The starting design is an 88-residue minibinder that rests two helices and their connecting loop against an isochorismatase family protein from Bacillales.

Target: MDKLSLDFQKTVLLLIDLQKGIVPIPGGKEVVEKASMLIQQFRKNNGFIGFVCVDFHDGLDYLIPITDTPVRKTNRSKDWAEFVPELGVLKEDYKVIKRQWGAFFGTDLDLQLRRRGIDTIVLCGIATNIGVESTAREAFQLGYQQIFITDAMASFTQEEHEASCSYIFPKIGRIRNAQDLLLSVKENSKDENE

Starting binder: NEELERLKRRAKAAVKELSERMMAIYNGGISNDEDAMSDDSIKEMMEDLTKAREYLRRSDAAEARGEAPSSEDLARARSLLEKIEKRL

Predicted structure:
Amino acid sequence: MDKLSLDFQKTVLLLIDLQKGIVPIPGGKEVVEKASMLIQQFRKNNGFIGFVCVDFHDGLDYLIPITDTPVRKTNRSKDWAEFVPELGVLKEDYKVIKRQWGAFFGTDLDLQLRRRGIDTIVLCGIATNIGVESTAREAFQLGYQQIFITDAMASFTQEEHEASCSYIFPKIGRIRNAQDLLLSVKENSKDENE
Amino acid sequence: NEELERLKRRAKAAVKELSERMMAIYNGGISNDEDAMSDDSIKEMMEDLTKAREYLRRSDAAEARGEAPSSEDLARARSLLEKIEKRL
């Protein structure tokens, strides 16, 4: 397994649904901690960052599938879709609001990445097998190279998380942990040839 | 251990139920009904469930080493699961 080498001019860090209503799942705080480390590295290297959240306009755009499971009566707090403050999201940061599991469909994400010459996605977030995997499958079909930071991901169960990491991600990209990314960035920065 | 296995099944059922509620909100399907469960309530139950599962994980590890699970850990997991189940 080769050391990771990033071209920050062609790579986006994409963070899926690190929002107040979703982070409370098991392992969610650890995901935010790892994501914060990745954010700091991308900022230091002037890399592009995409902050993705899921939200809905008015209820007519909900995803309401017919399934064999009982209907659940739930409600959302007003801040459900807000990014958690630990991420340090700035007013100027690029944000994507998705209305579905994947981050590309119905958003300007592909437009932004293409116009910036980005061909590689460093992907993390919640949930591994839902919004993260859906985004990964979209990105694969659109022709992006992908690096999955799997210790910056979580799902409702470890089994669901492991299913994506074992059966899907290896077929469409490279798996690394946050420390591997930090080490490869550190090695590249030693060159200091401006 | 029969109690450990019962608690593990109850925890698995709670995970399923809470994840389905989070998925309903994630897909947007919310309710204005007075008895609708809020994401704040789901958050609190998820925190309790995480604690309960940790106690059960420690008990599994003890059994894998040939040791008896701590009766205190099992009681703590049971108490947390009962609290969750009453709210569900």

From the binder's first helix, Tyr26 reaches into a pocket and hydrogen-bonds to target Asp17 and Lys98. The loop pairs backbone to backbone with target Lys73 through Asn75, and the second helix covers target Pro24, Ile25 and Pro26. All structures and binding effects here are computed estimates, untested by experiment. Each round mutates the current lead, initially this design, and only predicted improvements carry forward.

After methionine 23 to phenylalanine and aspartate 40 to glutamate, the binder likely binds more loosely. Phe23 meets the same target residues as methionine, Trp101, Ile130 and Phe156, but binder Met22 loses target Phe156, perhaps displaced by the rigid ring. Glu40 makes no stable contact.

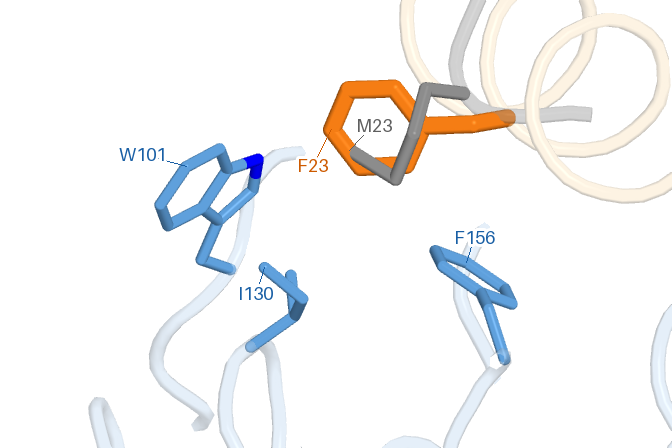
Methionine 23 to phenylalanine beside target Trp101, Ile130 and Phe156, with the old side chain gray, the new orange and the target blue. Here and below, any dashes link polar atoms that lie close in one sampled model; the text counts only contacts that most of the models share.

The variant with arginine 21 to glutamate and aspartate 40 to tyrosine is predicted to associate far less readily than the current lead. Glu21 removes a repulsion with target Arg72, which should help. Tyr40 finds no partner and binder Met22 and Ile30 lose some packing, but the contacts hardly explain so large a drop.

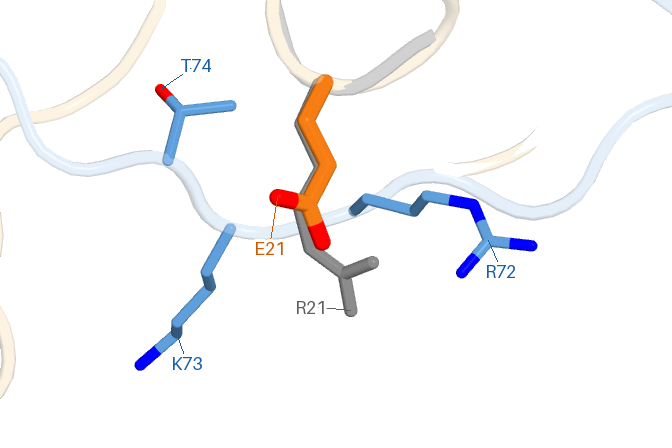
Arginine 21 to glutamate, with target Arg72, Lys73 and Thr74.

In this model, tyrosine 26 to tryptophan with glycine 28 to asparagine appears to worsen binding. Trp26 finds hydrophobic packing but, lacking the hydroxyl, loses the hydrogen bonds to target Asp17 and Lys98. Asn28 also gives up glycine's backbone bond to target Tyr62.

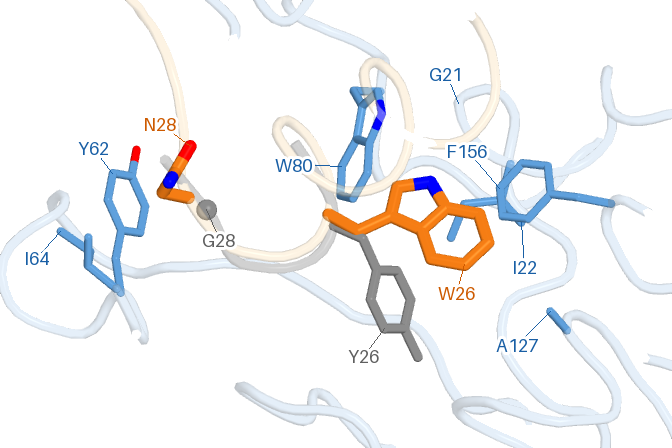
Tyrosine 26 to tryptophan and glycine 28 to asparagine, with target Ile22, Tyr62 and Trp80.

After isoleucine 30 to leucine and alanine 36 to valine, predicted binding is looser. Both positions keep their partners, but binder Asp33 loses its salt bridge to target Lys73, suggesting that small shape changes disturb the loop.

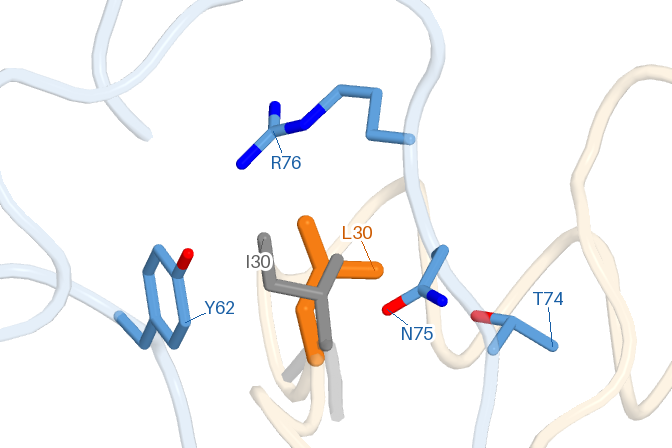
Isoleucine 30 to leucine, near target Tyr62, Asn75 and Arg76.

With serine 19 to valine and tyrosine 26 to histidine, the binder is expected to associate far less readily. Val19 still touches target Phe156. His26 retains only target Trp101, probably being too short to fill the pocket or reach its charged residues.

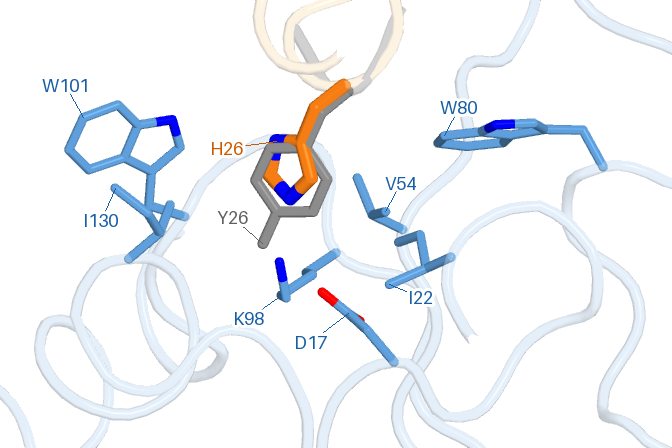
Tyrosine 26 to histidine, among target Asp17, Lys98 and Trp101.

Isoleucine 25 to leucine with threonine 50 to valine appears to improve binding in the model. Leu25 adds target Asn75 to its packing, and Val50 settles on target Pro26, which threonine only grazes. A methyl replacing a hydroxyl plausibly suits that nonpolar ring. This becomes the current lead.

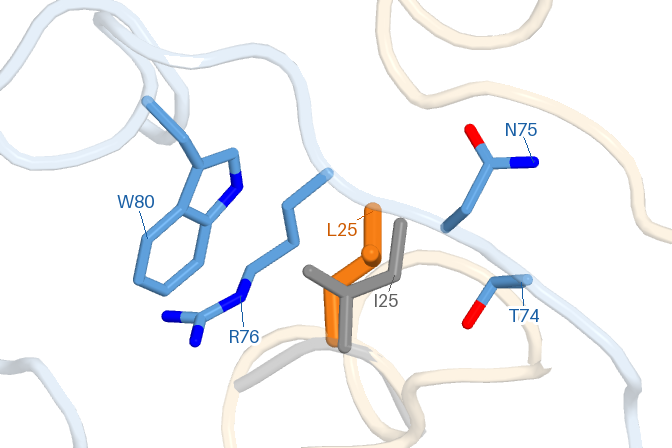
Isoleucine 25 to leucine, against target Thr74, Asn75, Arg76 and Trp80.

After glutamate 20 to lysine and serine 38 to aspartate, the binder is predicted to bind as before. Lys20 turns a salt bridge with target Arg72 into a like-charge pairing, so that bridge may contribute little. Position 38 stays peripheral, and neither mutation is kept.

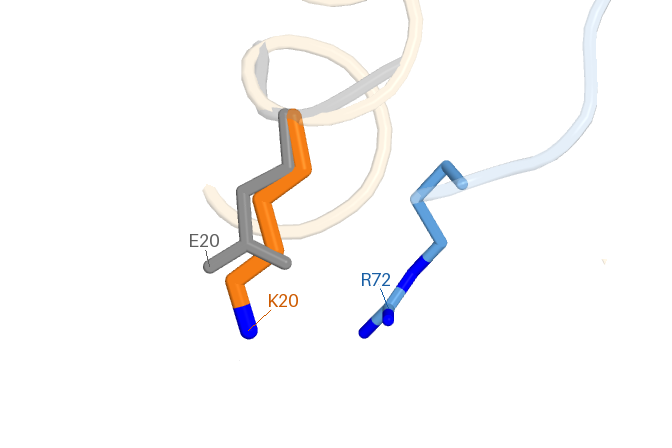
Glutamate 20 to lysine, beside target Arg72.

The variant with valine 15 to leucine and serine 19 to alanine is predicted to associate more readily. Position 15 shifts from target Phe156 to Pro26, while Ala19 stays on target Phe156. Both plausibly offer this patch a better nonpolar fit, and both carry forward.

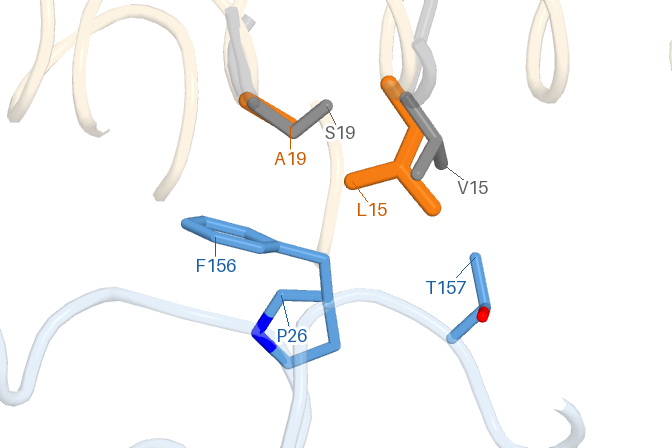
Valine 15 to leucine and serine 19 to alanine, with target Pro26 and Phe156.

In this model, leucine 15 to tryptophan with glycine 28 to tyrosine leaves binding much worse. Both rings gain contacts, but binder Asn27 loses target Leu63, and binder Gly29 loses its bond to target Thr74. The added bulk may unseat the start of the loop.

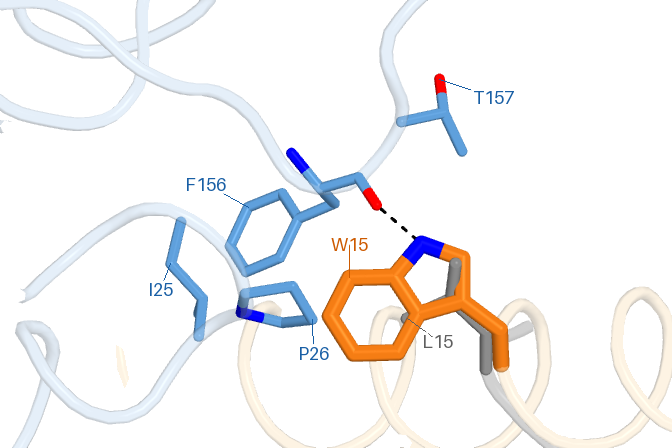
Leucine 15 to tryptophan, near target Ile25, Pro26 and Phe156.

After glutamate 17 to lysine and methionine 22 to aspartate, predicted binding is far looser. The binder cannot be placed reliably, so its new contacts are unknown. In the lead, Glu17 pairs with target Arg72 and Met22 lies on target Ile22, Ile25 and Phe156, where burying a charge would probably be costly.

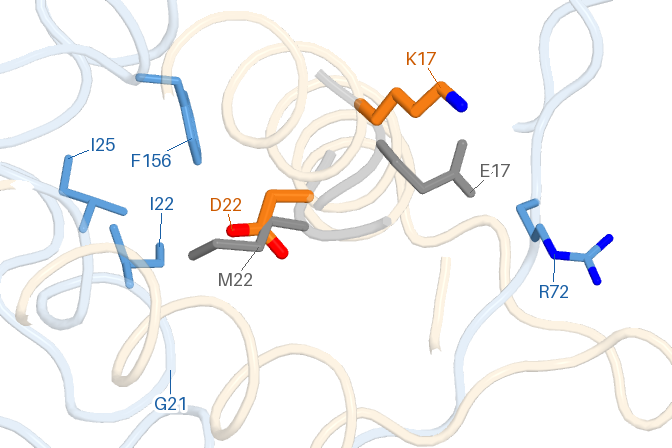
Methionine 22 to aspartate and glutamate 17 to lysine, with target Ile22, Ile25, Arg72 and Phe156.

With arginine 21 to phenylalanine and aspartate 39 to serine, the binder is expected to associate more readily. Phe21 keeps the packing against target Arg72 without the positive charge. Ser39 preserves hydrogen bonds to target Asn75 and Ser77 while removing a negative charge near target Asp79. Relieving either repulsion could explain the gain, and the pair joins the current lead.

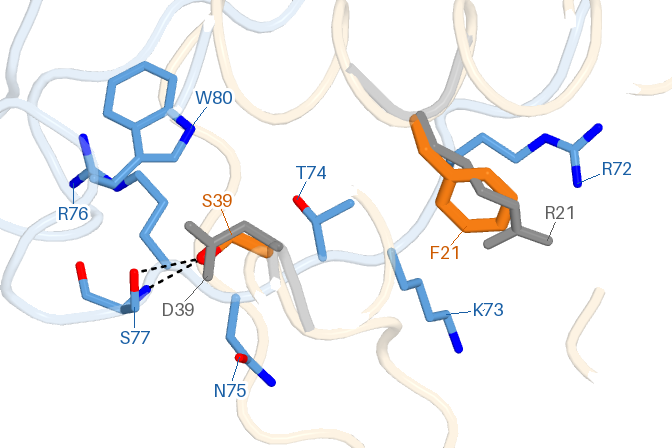
Aspartate 39 to serine and arginine 21 to phenylalanine, along target Arg72 through Ser77.

Aspartate 40 to proline with methionine 46 to serine appears to worsen modeled binding. Pro40 loses a hydrogen bond that the lead now makes to target Ser77. Ser46 bonds to the backbone of target Pro24 but leaves target Ile25 and Phe156, probably a poor exchange.

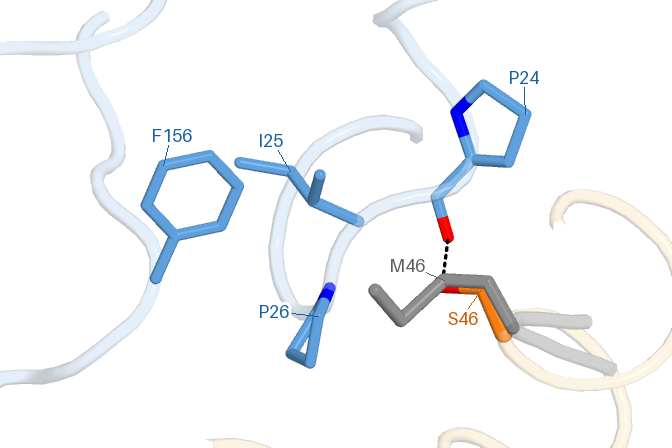
Methionine 46 to serine, beside target Pro24, Ile25 and Phe156.

After glutamate 20 to arginine and methionine 46 to phenylalanine, predicted binding is about the same. Arg20 trades the salt bridge with target Arg72 for hydrogen bonds to target Thr69 and Pro70. Phe46 keeps methionine's hydrophobic partners and adds target Pro26. The lead stands.

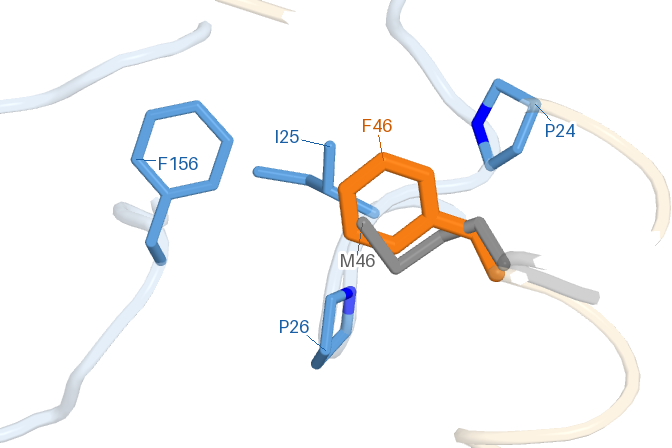
Methionine 46 to phenylalanine, with target Pro24, Ile25, Pro26 and Phe156.

The variant with leucine 15 to phenylalanine and aspartate 40 to glycine is predicted to associate less readily. Phe15 gains target Phe156 as binder Met46 loses it. Gly40 drops the bond to target Ser77 and may loosen the second helix.

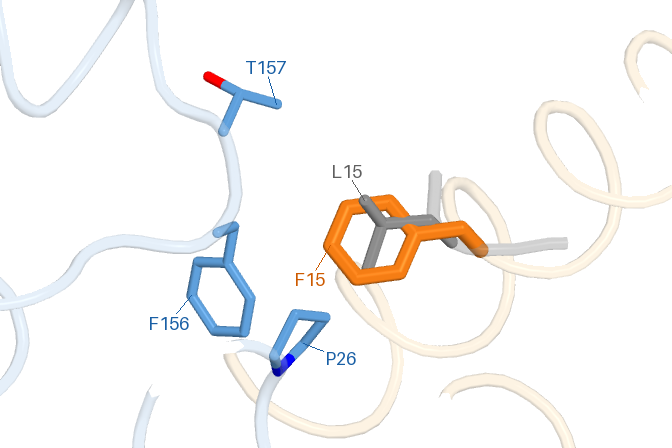
Leucine 15 to phenylalanine, near target Pro26 and Phe156.

In this model, isoleucine 30 to threonine with aspartate 33 to glutamate leaves binding no better or worse. Thr30 hydrogen-bonds to target Thr74 in place of binder Gly29 and Ser31, seemingly an even trade. Glu33 preserves the salt bridge to target Lys73. Neither is kept.

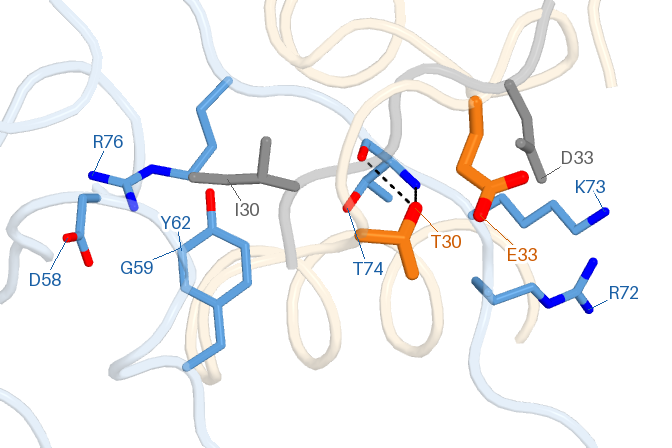
Isoleucine 30 to threonine and aspartate 33 to glutamate, with target Lys73, Thr74 and Arg76.

After asparagine 27 to tyrosine and methionine 37 to asparagine, the binder is expected to bind far more loosely. Tyr27 loses hydrogen bonds to target Leu63 and Trp101, and Asn37 loses backbone pairing with target Lys73. Binder Tyr26 also releases target Lys98, suggesting that the disturbance reaches the pocket.

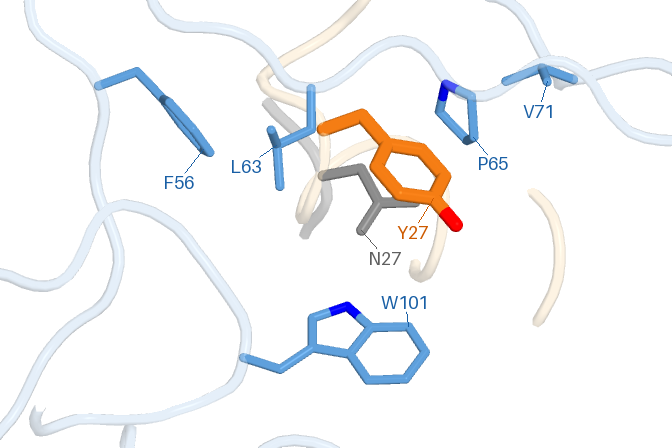
Asparagine 27 to tyrosine, among target Leu63, Pro65 and Trp101.

With glutamate 17 to phenylalanine and lysine 43 to glutamate, the binder is predicted to associate about as readily as the current lead, which stays. Phe17 replaces a salt bridge to target Arg72 with packing, while Glu43 gains one to target Lys20. The effects may cancel, or both may be small.

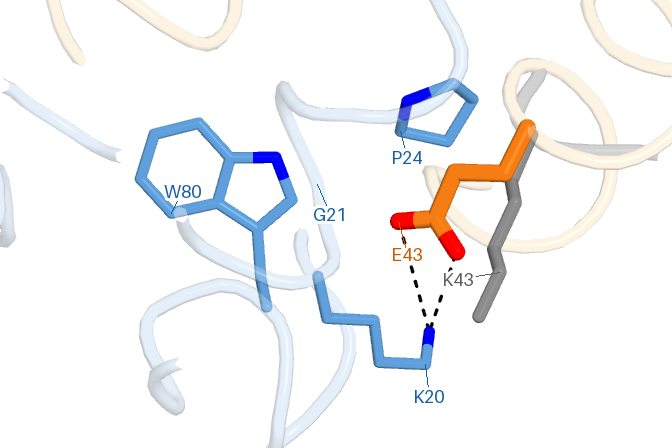
Lysine 43 to glutamate, beside target Lys20, Gly21 and Pro24.

Methionine 22 to tyrosine with valine 50 to phenylalanine appears to weaken modeled binding. Tyr22 adds target Pro24 and Phe50 adds target Ile25. However, binder Met23 loses target Phe156, and polar links to target Arg72 and Ser77 break, perhaps because the rings shift the helices.

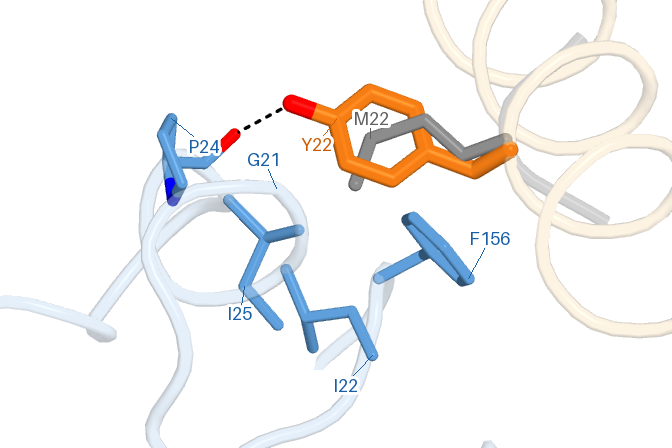
Methionine 22 to tyrosine, with target Ile22, Pro24, Ile25 and Phe156.

The best design carries Leu15, Ala19, Phe21, Leu25, Ser39 and Val50. Its interface is confidently modeled, and it is predicted to bind far better than the start.

Final binder: NEELERLKRRAKAALKELAEFMMALYNGGISNDEDAMSSDSIKEMMEDLVKAREYLRRSDAAEARGEAPSSEDLARARSLLEKIEKRL

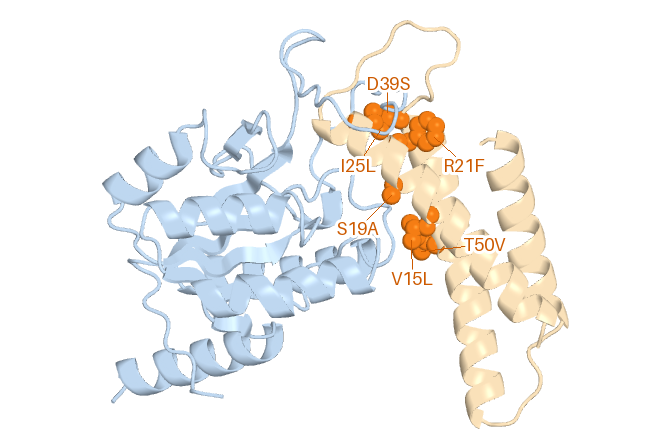
The final complex, with the target pale blue, the binder pale orange and the mutated side chains as orange spheres.

The predictions favor a binder anchored by Tyr26, whose ring fills the pocket while its hydroxyl meets target Asp17 and Lys98. Beside it, they favor Asn27, a small Gly28 and a loop whose backbone pairs with target Lys73 through Asn75. The target's nonpolar surface around Ile25, Pro26 and Phe156 suits binder Leu15, Ala19, Met22, Met23, Met46 and Val50. Uncharged residues are favored at binder positions 21 and 39, near target Arg72 and Asp79, while the salt bridges from positions 17 and 20 seem replaceable.

Because mutations come in pairs, each single-position preference is an inference. With that limit, the predictions argue against aromatic bulk at binder positions 15, 22, 23, 27, 28 and 50, against short polar residues at 22 and 46, and against replacing Asp40. They particularly disfavor gaining contacts at the expense of the hydrogen bonds made by binder Tyr26 and Asn27.